Student: A loop tyrosine flanked by two glutamates stands out at this site on a PqqD family protein from Holdemanella. The binder is a nanobody, numbered sequentially along its chain.

Target: MKLKDNFITHMSNGEQILVDVSGEFSGLIRNNESAARIVDCLKTETSVSKIVEQLSLEYEASNEELESAVKTVIDKLRSVGAIDE

Starting nanobody: QVQLQESGGGLVQAGGSLRLSCAASGTISSIYNMGWYRQAPGKEREFVATIFSSGSIRYADSVKGRFTISRDNAKNTVYLQMNSLKPEDTAVYYCAVRERGGSSSPYGYIYWGQGTQVTVSS

Here is the predicted structure of the unmutated complex.
Amino acid sequence: MKLKDNFITHMSNGEQILVDVSGEFSGLIRNNESAARIVDCLKTETSVSKIVEQLSLEYEASNEELESAVKTVIDKLRSVGAIDE
Amino acid sequence: QVQLQESGGGLVQAGGSLRLSCAASGTISSIYNMGWYRQAPGKEREFVATIFSSGSIRYADSVKGRFTISRDNAKNTVYLQMNSLKPEDTAVYYCAVRERGGSSSPYGYIYWGQGTQVTVSS
């Protein structure tokens, strides 16, 4: 799975701003630092398990906590059509 | 408010060594971790190594046994000793410092350096 190319990220005041430049999604997504890291991992073809493995190097959190956070972010992105399966 | 200054990059032959330094200046309220990322041309930025305020250390599998991260708390400086360098280690190396979260975020702000070029020739 991968973030669709028309969804562009930008950092502003410690938040990641995600925008659909195609105009299909007219909203704006604001991500905190950890959600932003998950979105950045999705800029290349990946999976839930690969993202969790990567984040376990960058954060002192359990695999269960990381998996829950990753799935939550992915589900939100799917709900706005941002994921390329 | 925080500035990161990387140094120690350069051109080196395969099998050689380099030591990167990153000095943090400005006001840092509480550090969560300090570490290194790298980005090769045409690739996404990838994790290399980090040292947490707890003292725990993590390495990417591709650098384990060759790279050593260390920290000088008195100088707010993190180091990356890179041994047995390979052409695949060629990249811009970025220092990163992550603050602990405050009332508005579970994790604090992440600060990035401007990067230092490491080139390993075959």

Tutor: That is the target's Tyr59, between Glu58 and Glu60, in a site that also includes Glu33 and Ser34. Every structure and outcome here is computed, a model's judgment of the interface rather than a measurement.

Student: The first step is Y107D, in CDR3, where Tyr107 rests against the target's Ser34 and Tyr59. Would adopting it improve predicted binding?

Tutor: Yes, and it becomes the working design. Asp107 hydrogen-bonds to the target's Asn32 and Ser34. A small polar side chain may suit this spot better than a ring, despite the like charge of Glu33 nearby.

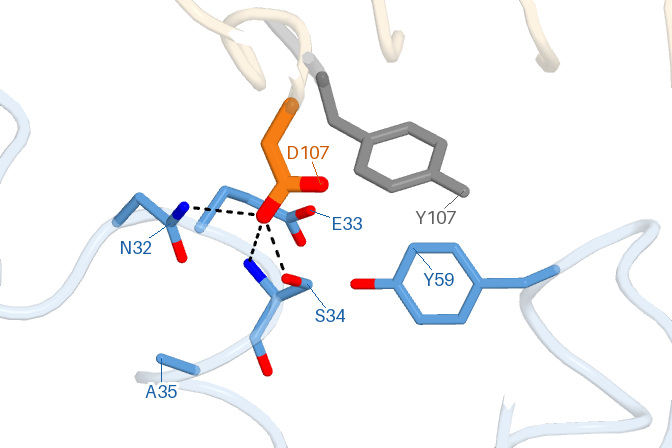
Y107D near the target's Asn32, Glu33 and Ser34, with the old side chain gray, the new one orange and target residues blue. Each close-up shows one of several predicted models, with close polar atoms joined by dashes; the text follows the consensus of the predictions, so the two can differ.

Student: Next is R58K+Y59F+I110Q. In CDR2, Arg58 packs against the target's Leu57, which the binder's own Tyr59 grazes. Ile110 in CDR3 leans on the target's Glu33. What is predicted for binding?

Tutor: Decline. The model cannot place this variant reliably, so there are no contacts to interpret and no single replacement to blame.

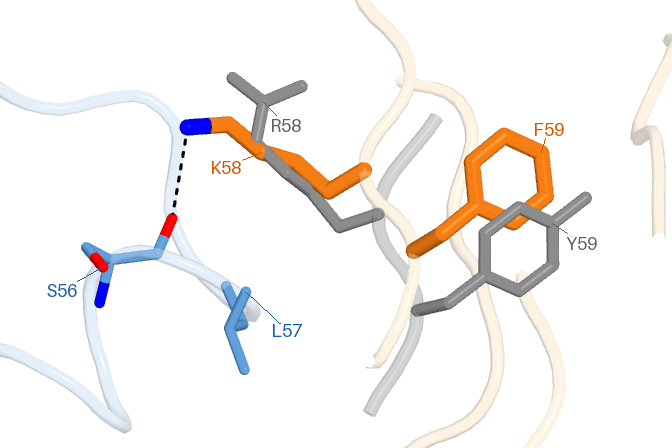
R58K and Y59F near the target's Ser56 and Leu57.

Student: R58K+P106L changes that arginine beside Leu57 again, along with a CDR3 proline that has no lasting contact. How does predicted binding shift, if at all?

Tutor: It hardly shifts, so neither is kept. Lys58 still meets Leu57. Leu106 packs against the target's Ser34, Tyr59 and Glu65, and its backbone bonds to Ser34. But the binder's Asp107 and Ser56 lose hydrogen bonds, so gains and losses may cancel.

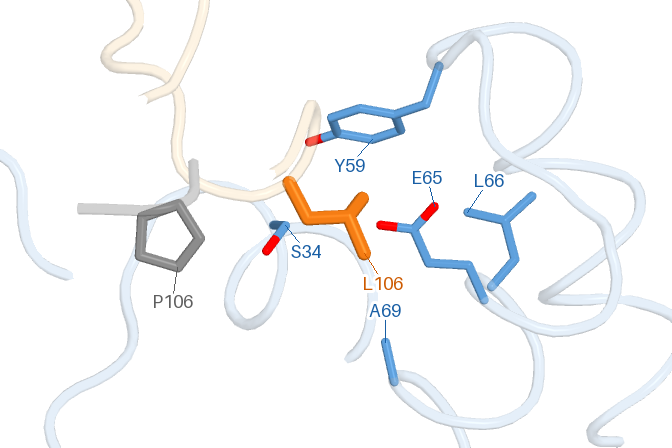
P106L near the target's Ser34, Tyr59 and Glu65, with the old binder laid onto the new pose.

Student: D107Y+Y109E changes the aspartate bonded to the target's Asn32 and Ser34, and a CDR3 tyrosine lying on the target's Gly14. Does the modelled complex tighten or loosen?

Tutor: It loosens. Tyr107 packs on Tyr59 without the aspartate's bonds, and Glu109 finds no stable partner. Undoing the first step probably contributes, and the lost contact with Gly14 may too.

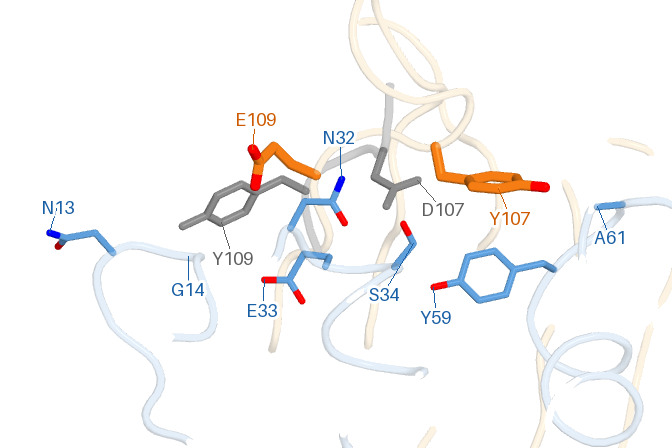
D107Y and Y109E near the target's Gly14, Asn32, Ser34 and Tyr59.

Student: Suppose I'm considering ordering Y32L. In CDR1, Tyr32 packs against the target's Tyr59 and Glu60 and bonds to the backbone of Glu60. Is predicted binding better or worse?

Tutor: Worse. Leu32 makes no lasting contact, and the binder's Ser56 loses its bond to Glu60. Leucine is shorter and has no hydroxyl, and in this design nothing seems to compensate.

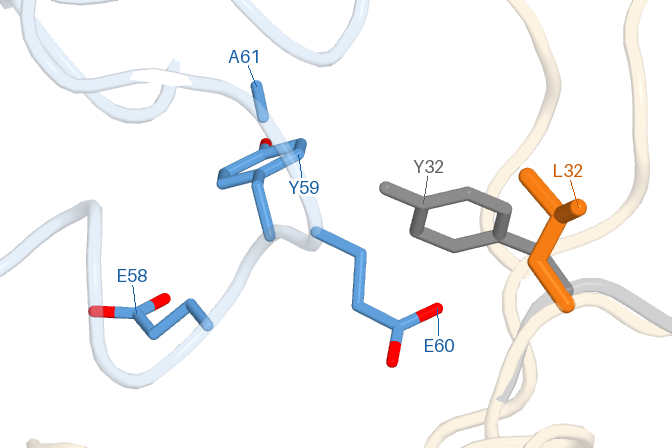
Y32L near the target's Tyr59 and Glu60.

Student: N33Y+S56K changes Asn33 in CDR1, bonded to the backbone of the target's Glu58, and Ser56 in CDR2, bonded to Glu60. Would switching to it improve the prediction?

Tutor: No, it is a large setback, with no trustworthy pose. Lysine might seem a natural partner for glutamate, but both replacements add bulk where small polar residues fit. Either could be responsible.

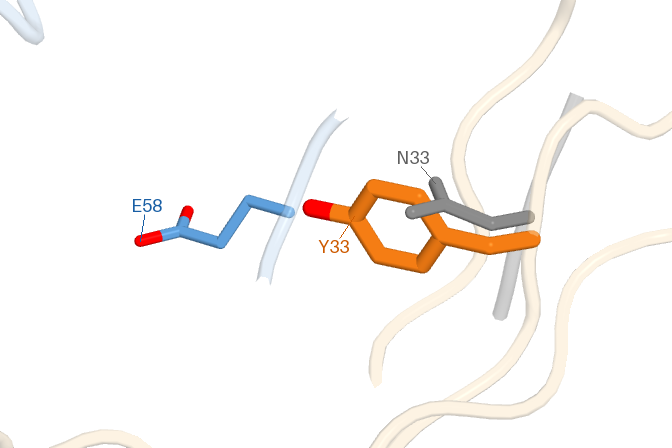
N33Y near the target's Glu58.

Student: Take P106L alone, replacing the proline that has no steady partner. What is the expected effect?

Tutor: None, so it is set aside. Leu106 packs against the target's Ser34, Tyr59 and Leu66 and bonds to Ser34 through its backbone, while Asp107 loses bonds to Asn32 and Ser34. The neighbors appear to trade contacts. The similar result with R58K included suggests that lysine is tolerated there.

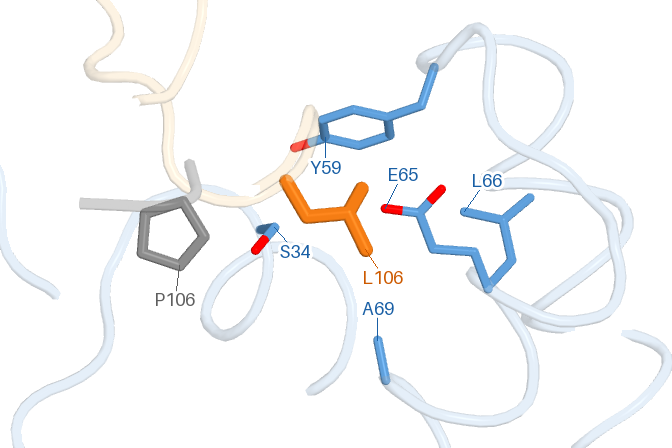
P106L near the target's Ser34, Tyr59 and Leu66, with the old binder laid onto the new pose.

Student: S54D+S56L replaces the CDR2 serines that hydrogen-bond to the target's Glu60. Can you tell me which way predicted binding moves?

Tutor: Sharply downward, and no dependable pose emerges. Aspartate would bring negative charge toward a glutamate, and a leucine side chain cannot donate a hydrogen bond. Both plausibly hurt, though this step cannot separate them.

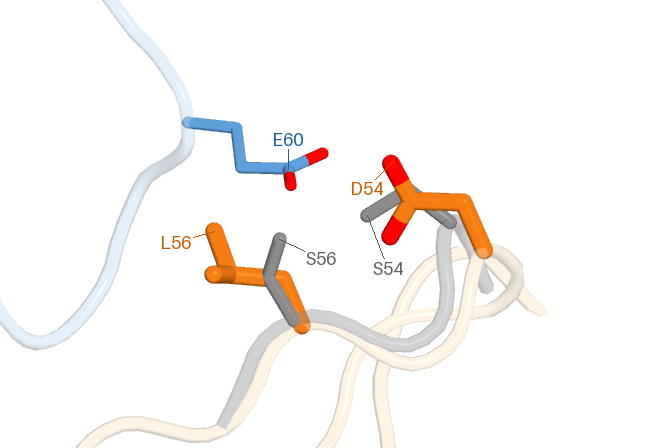
S54D and S56L near the target's Glu60, with the variant laid onto the earlier design's pose.

Student: R58K+I110Q alters the binder's contacts with Leu57 and Glu33, respectively. Is the computed complex tighter or looser?

Tutor: Looser. Lys58 bonds to the backbone of the target's Ser56, Gln110 only brushes Glu33, and the binder's Asn33 loses its bond to Glu58. Since lysine seemed harmless earlier, I suspect the loss of isoleucine, whose branched hydrocarbon can lie along a glutamate's nonpolar stem.

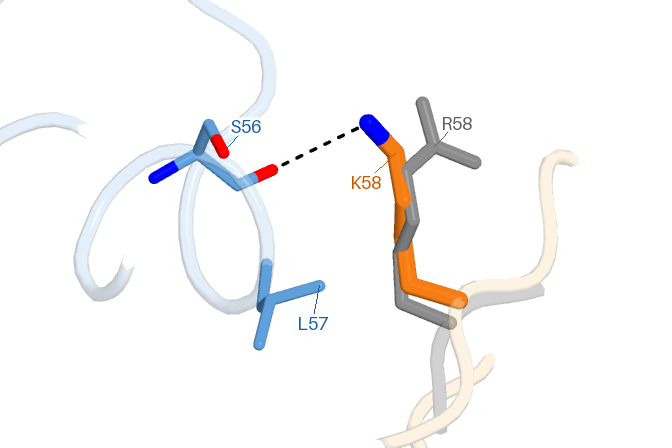
R58K near the target's Ser56 and Leu57.

Student: What about ordering T50V+G108N+I110R? Thr50 in CDR2 skims the target's Leu57, Gly108 in CDR3 skims Glu33, and Ile110 packs against it. Should I expect better or worse binding?

Tutor: Predicted binding drops. Val50 and Asn108 remain marginal, yet Arg110 forms salt bridges with the target's Glu33 and Glu58, and the binder's Arg98 gains a bond to Tyr59. These contacts don't explain the decline. Evidently, pairing charges does not guarantee a better prediction.

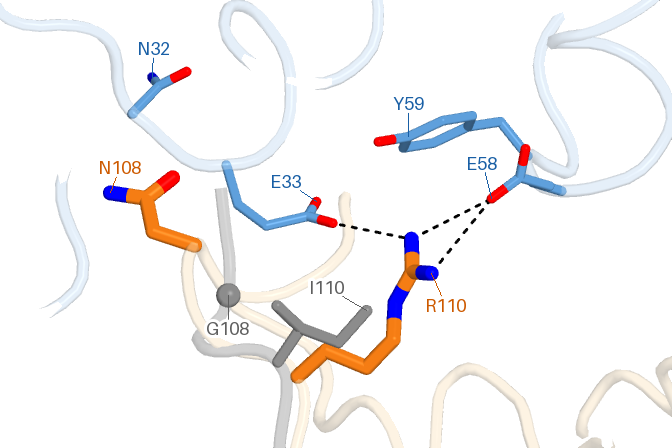
I110R and G108N near the target's Glu33 and Glu58.

Student: T50I+Y109R changes the threonine at the edge of Leu57 and the tyrosine on Gly14. Would the model favor it over the working design?

Tutor: No, it is a setback. Ile50 still only grazes Leu57, and Arg109 just reaches the target's Asn13 and Glu33. The binder's Arg98 gains a bond to Tyr59 but loses its salt bridge to Glu33, while Ile110 slips off Glu33 and framework Phe47 off Glu58. The new arginine may disturb its neighbors, although Ile50 could share the blame.

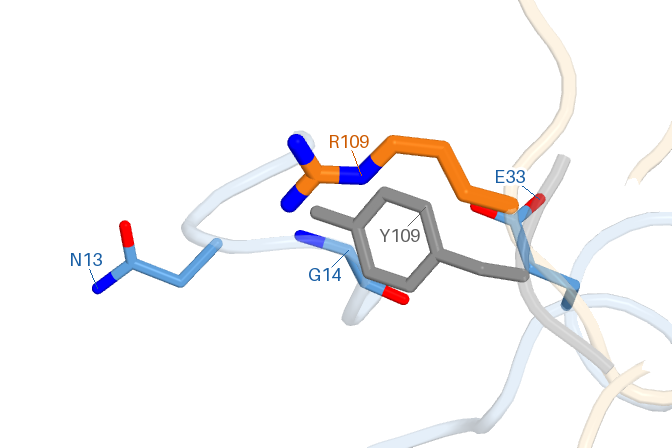
Y109R near the target's Asn13, Gly14 and Glu33.

Student: F52L+Y109R changes that tyrosine on Gly14 together with Phe52 in CDR2, which spans the target's Glu58, Tyr59 and Glu60. Your brief verdict on modelled binding?

Tutor: Steep decline. The model finds no convincing placement. Leucine may be unable to cover that loop as a flat ring does, but Y109R has already appeared in a poorer variant.

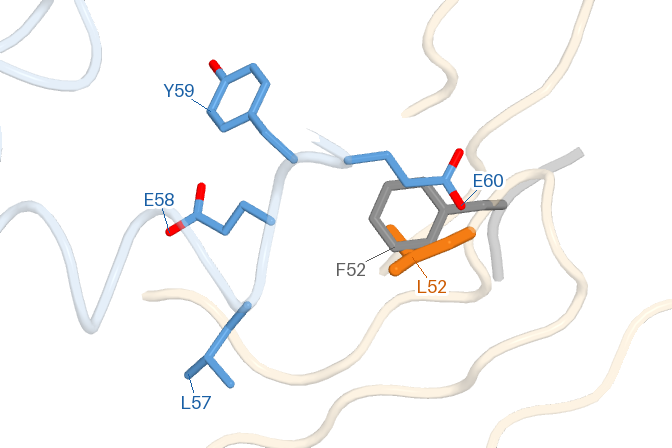
F52L near the target's Glu58, Tyr59 and Glu60.

Student: F52L+R58H+Y59R is all in CDR2, changing the ring over that loop and the binder residues that pack on and graze Leu57. How does predicted binding shift?

Tutor: Far downward, again without a reliable pose. F52L is common to both of these large drops, which suggests the ring matters, though it is never changed alone.

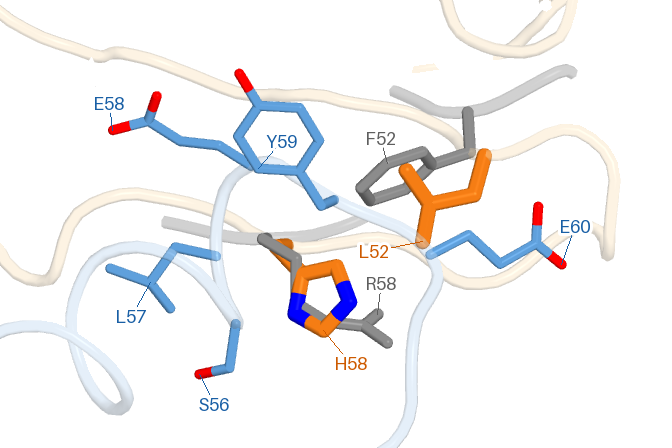
F52L and R58H near the target's Leu57, Glu58, Tyr59 and Glu60.

Student: G101T replaces a CDR3 glycine with no regular target contact. Does it tighten or loosen the modelled complex?

Tutor: Neither, and the working design stays. Thr101 makes no steady contact either. Elsewhere, Arg98 gains a salt bridge to the target's Glu58 and Pro106 meets Tyr59, while Asp107 loses bonds to Asn32 and Ser34. The loop seems to rearrange without net benefit.

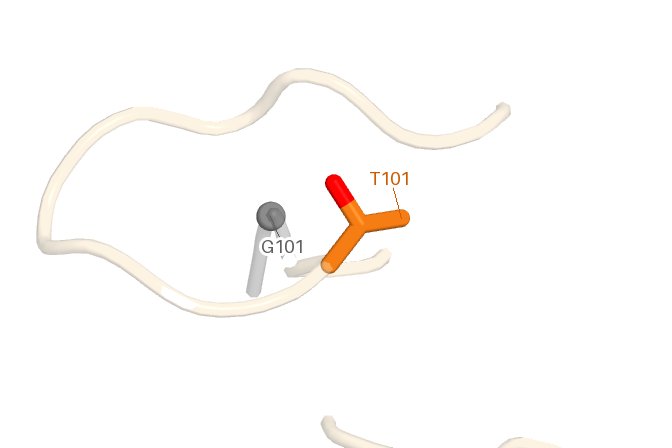
G101T, with no target residue close enough to be drawn.

Student: Say I might order R58K+S103P+P106L. Arg58 lies against Leu57, while Ser103 and Pro106 in CDR3 have no stable partners. Is it predicted to bind better or worse?

Tutor: Better, and all three replacements enter the working design. Lys58 stays on Leu57. Leu106 packs against the target's Ser34, Tyr59, Glu65 and Leu66, with backbone bonds to Asn32 and Ser34. The binder's Ser104 bonds to Glu65, Ser105 bonds to the backbone of Glu60, and Arg98 pairs with Glu58, though Ser56 and Asp107 lose bonds. Since R58K+P106L was neutral, S103P makes the difference in this combination. Pro103 has no steady contact itself, so it may work by stiffening the loop into a useful shape.

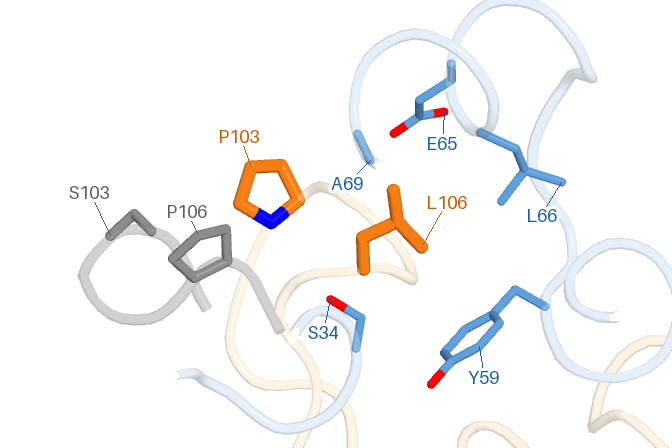
P106L and S103P near the target's Ser34, Tyr59, Glu65 and Leu66, with the old binder laid onto the new pose.

Student: Now Y32L+G101T. Tyr32 still packs on the target's Tyr59 and Glu60 and bonds to the latter's backbone, while Gly101 has no lasting contact. Would this swap improve predicted binding?

Tutor: Yes, greatly, and both are kept. Neither new residue holds a target contact, the binder's Asn33 loses its bond to Glu58, and Leu106 loses its backbone bond to Asn32, so the contacts don't explain the gain. Earlier, Y32L hurt and G101T was neutral. Their effects may depend on each other or on the altered CDR3.

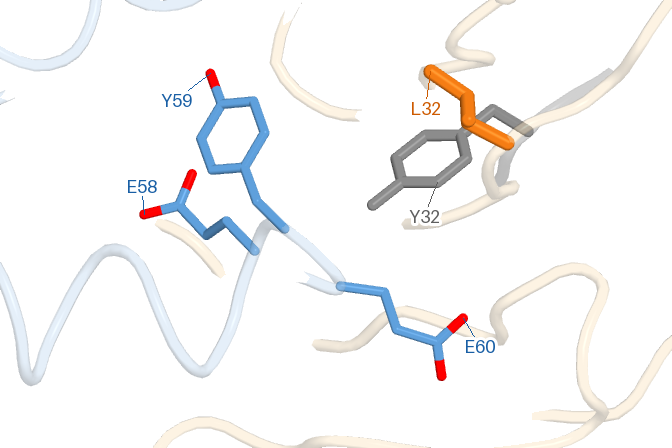
Y32L near the target's Glu58, Tyr59 and Glu60.

Student: Which design is best overall?

Tutor: That one, Y32L+R58K+G101T+S103P+P106L+Y107D. It has a confidently modelled interface and far better predicted binding than the start.

Final nanobody: QVQLQESGGGLVQAGGSLRLSCAASGTISSILNMGWYRQAPGKEREFVATIFSSGSIKYADSVKGRFTISRDNAKNTVYLQMNSLKPEDTAVYYCAVRERTGPSSLDGYIYWGQGTQVTVSS

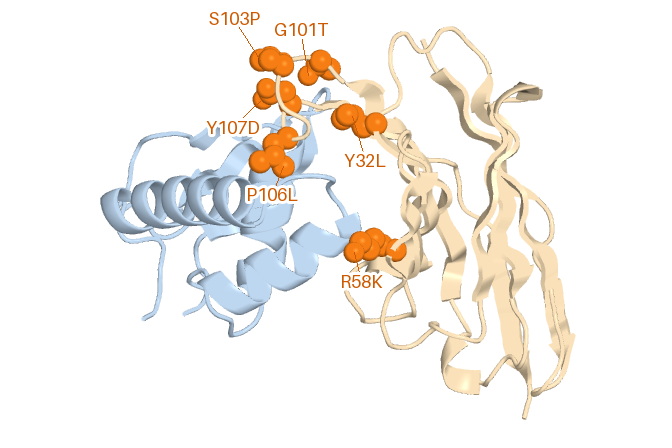
The final complex, with the target pale blue, the binder pale orange and side chains that differ from the start as orange spheres.

Student: So what does this target want from a binder?

Tutor: The predictions favor a close fit around the target's Leu57 through Glu60. Aromatic residues supply much of it: Tyr37 bonds to Glu58, Phe47 covers Leu57 and Glu58, and Phe52 spans the loop. Lys58 lies against Leu57, and a small hydrogen-bond donor, Ser54, meets Glu60.

In CDR3, they favor positively charged Arg98 between the target's Glu33 and Glu58, a ring at 109 over Gly14, and nonpolar Ile110 against Glu33. Aspartate is preferred to tyrosine at 107. Leu106, supported by Pro103, reaches the target's Tyr59 and Leu66, with Ser104 and Ser105 adding hydrogen bonds.

Mostly from combined replacements, the predictions argue against losing the ring at 52, putting acidic or bulky residues at 54 and 56, charging 109, or making 110 polar. They also favor judging replacements in context, since one that hurts an early design can belong in a better one.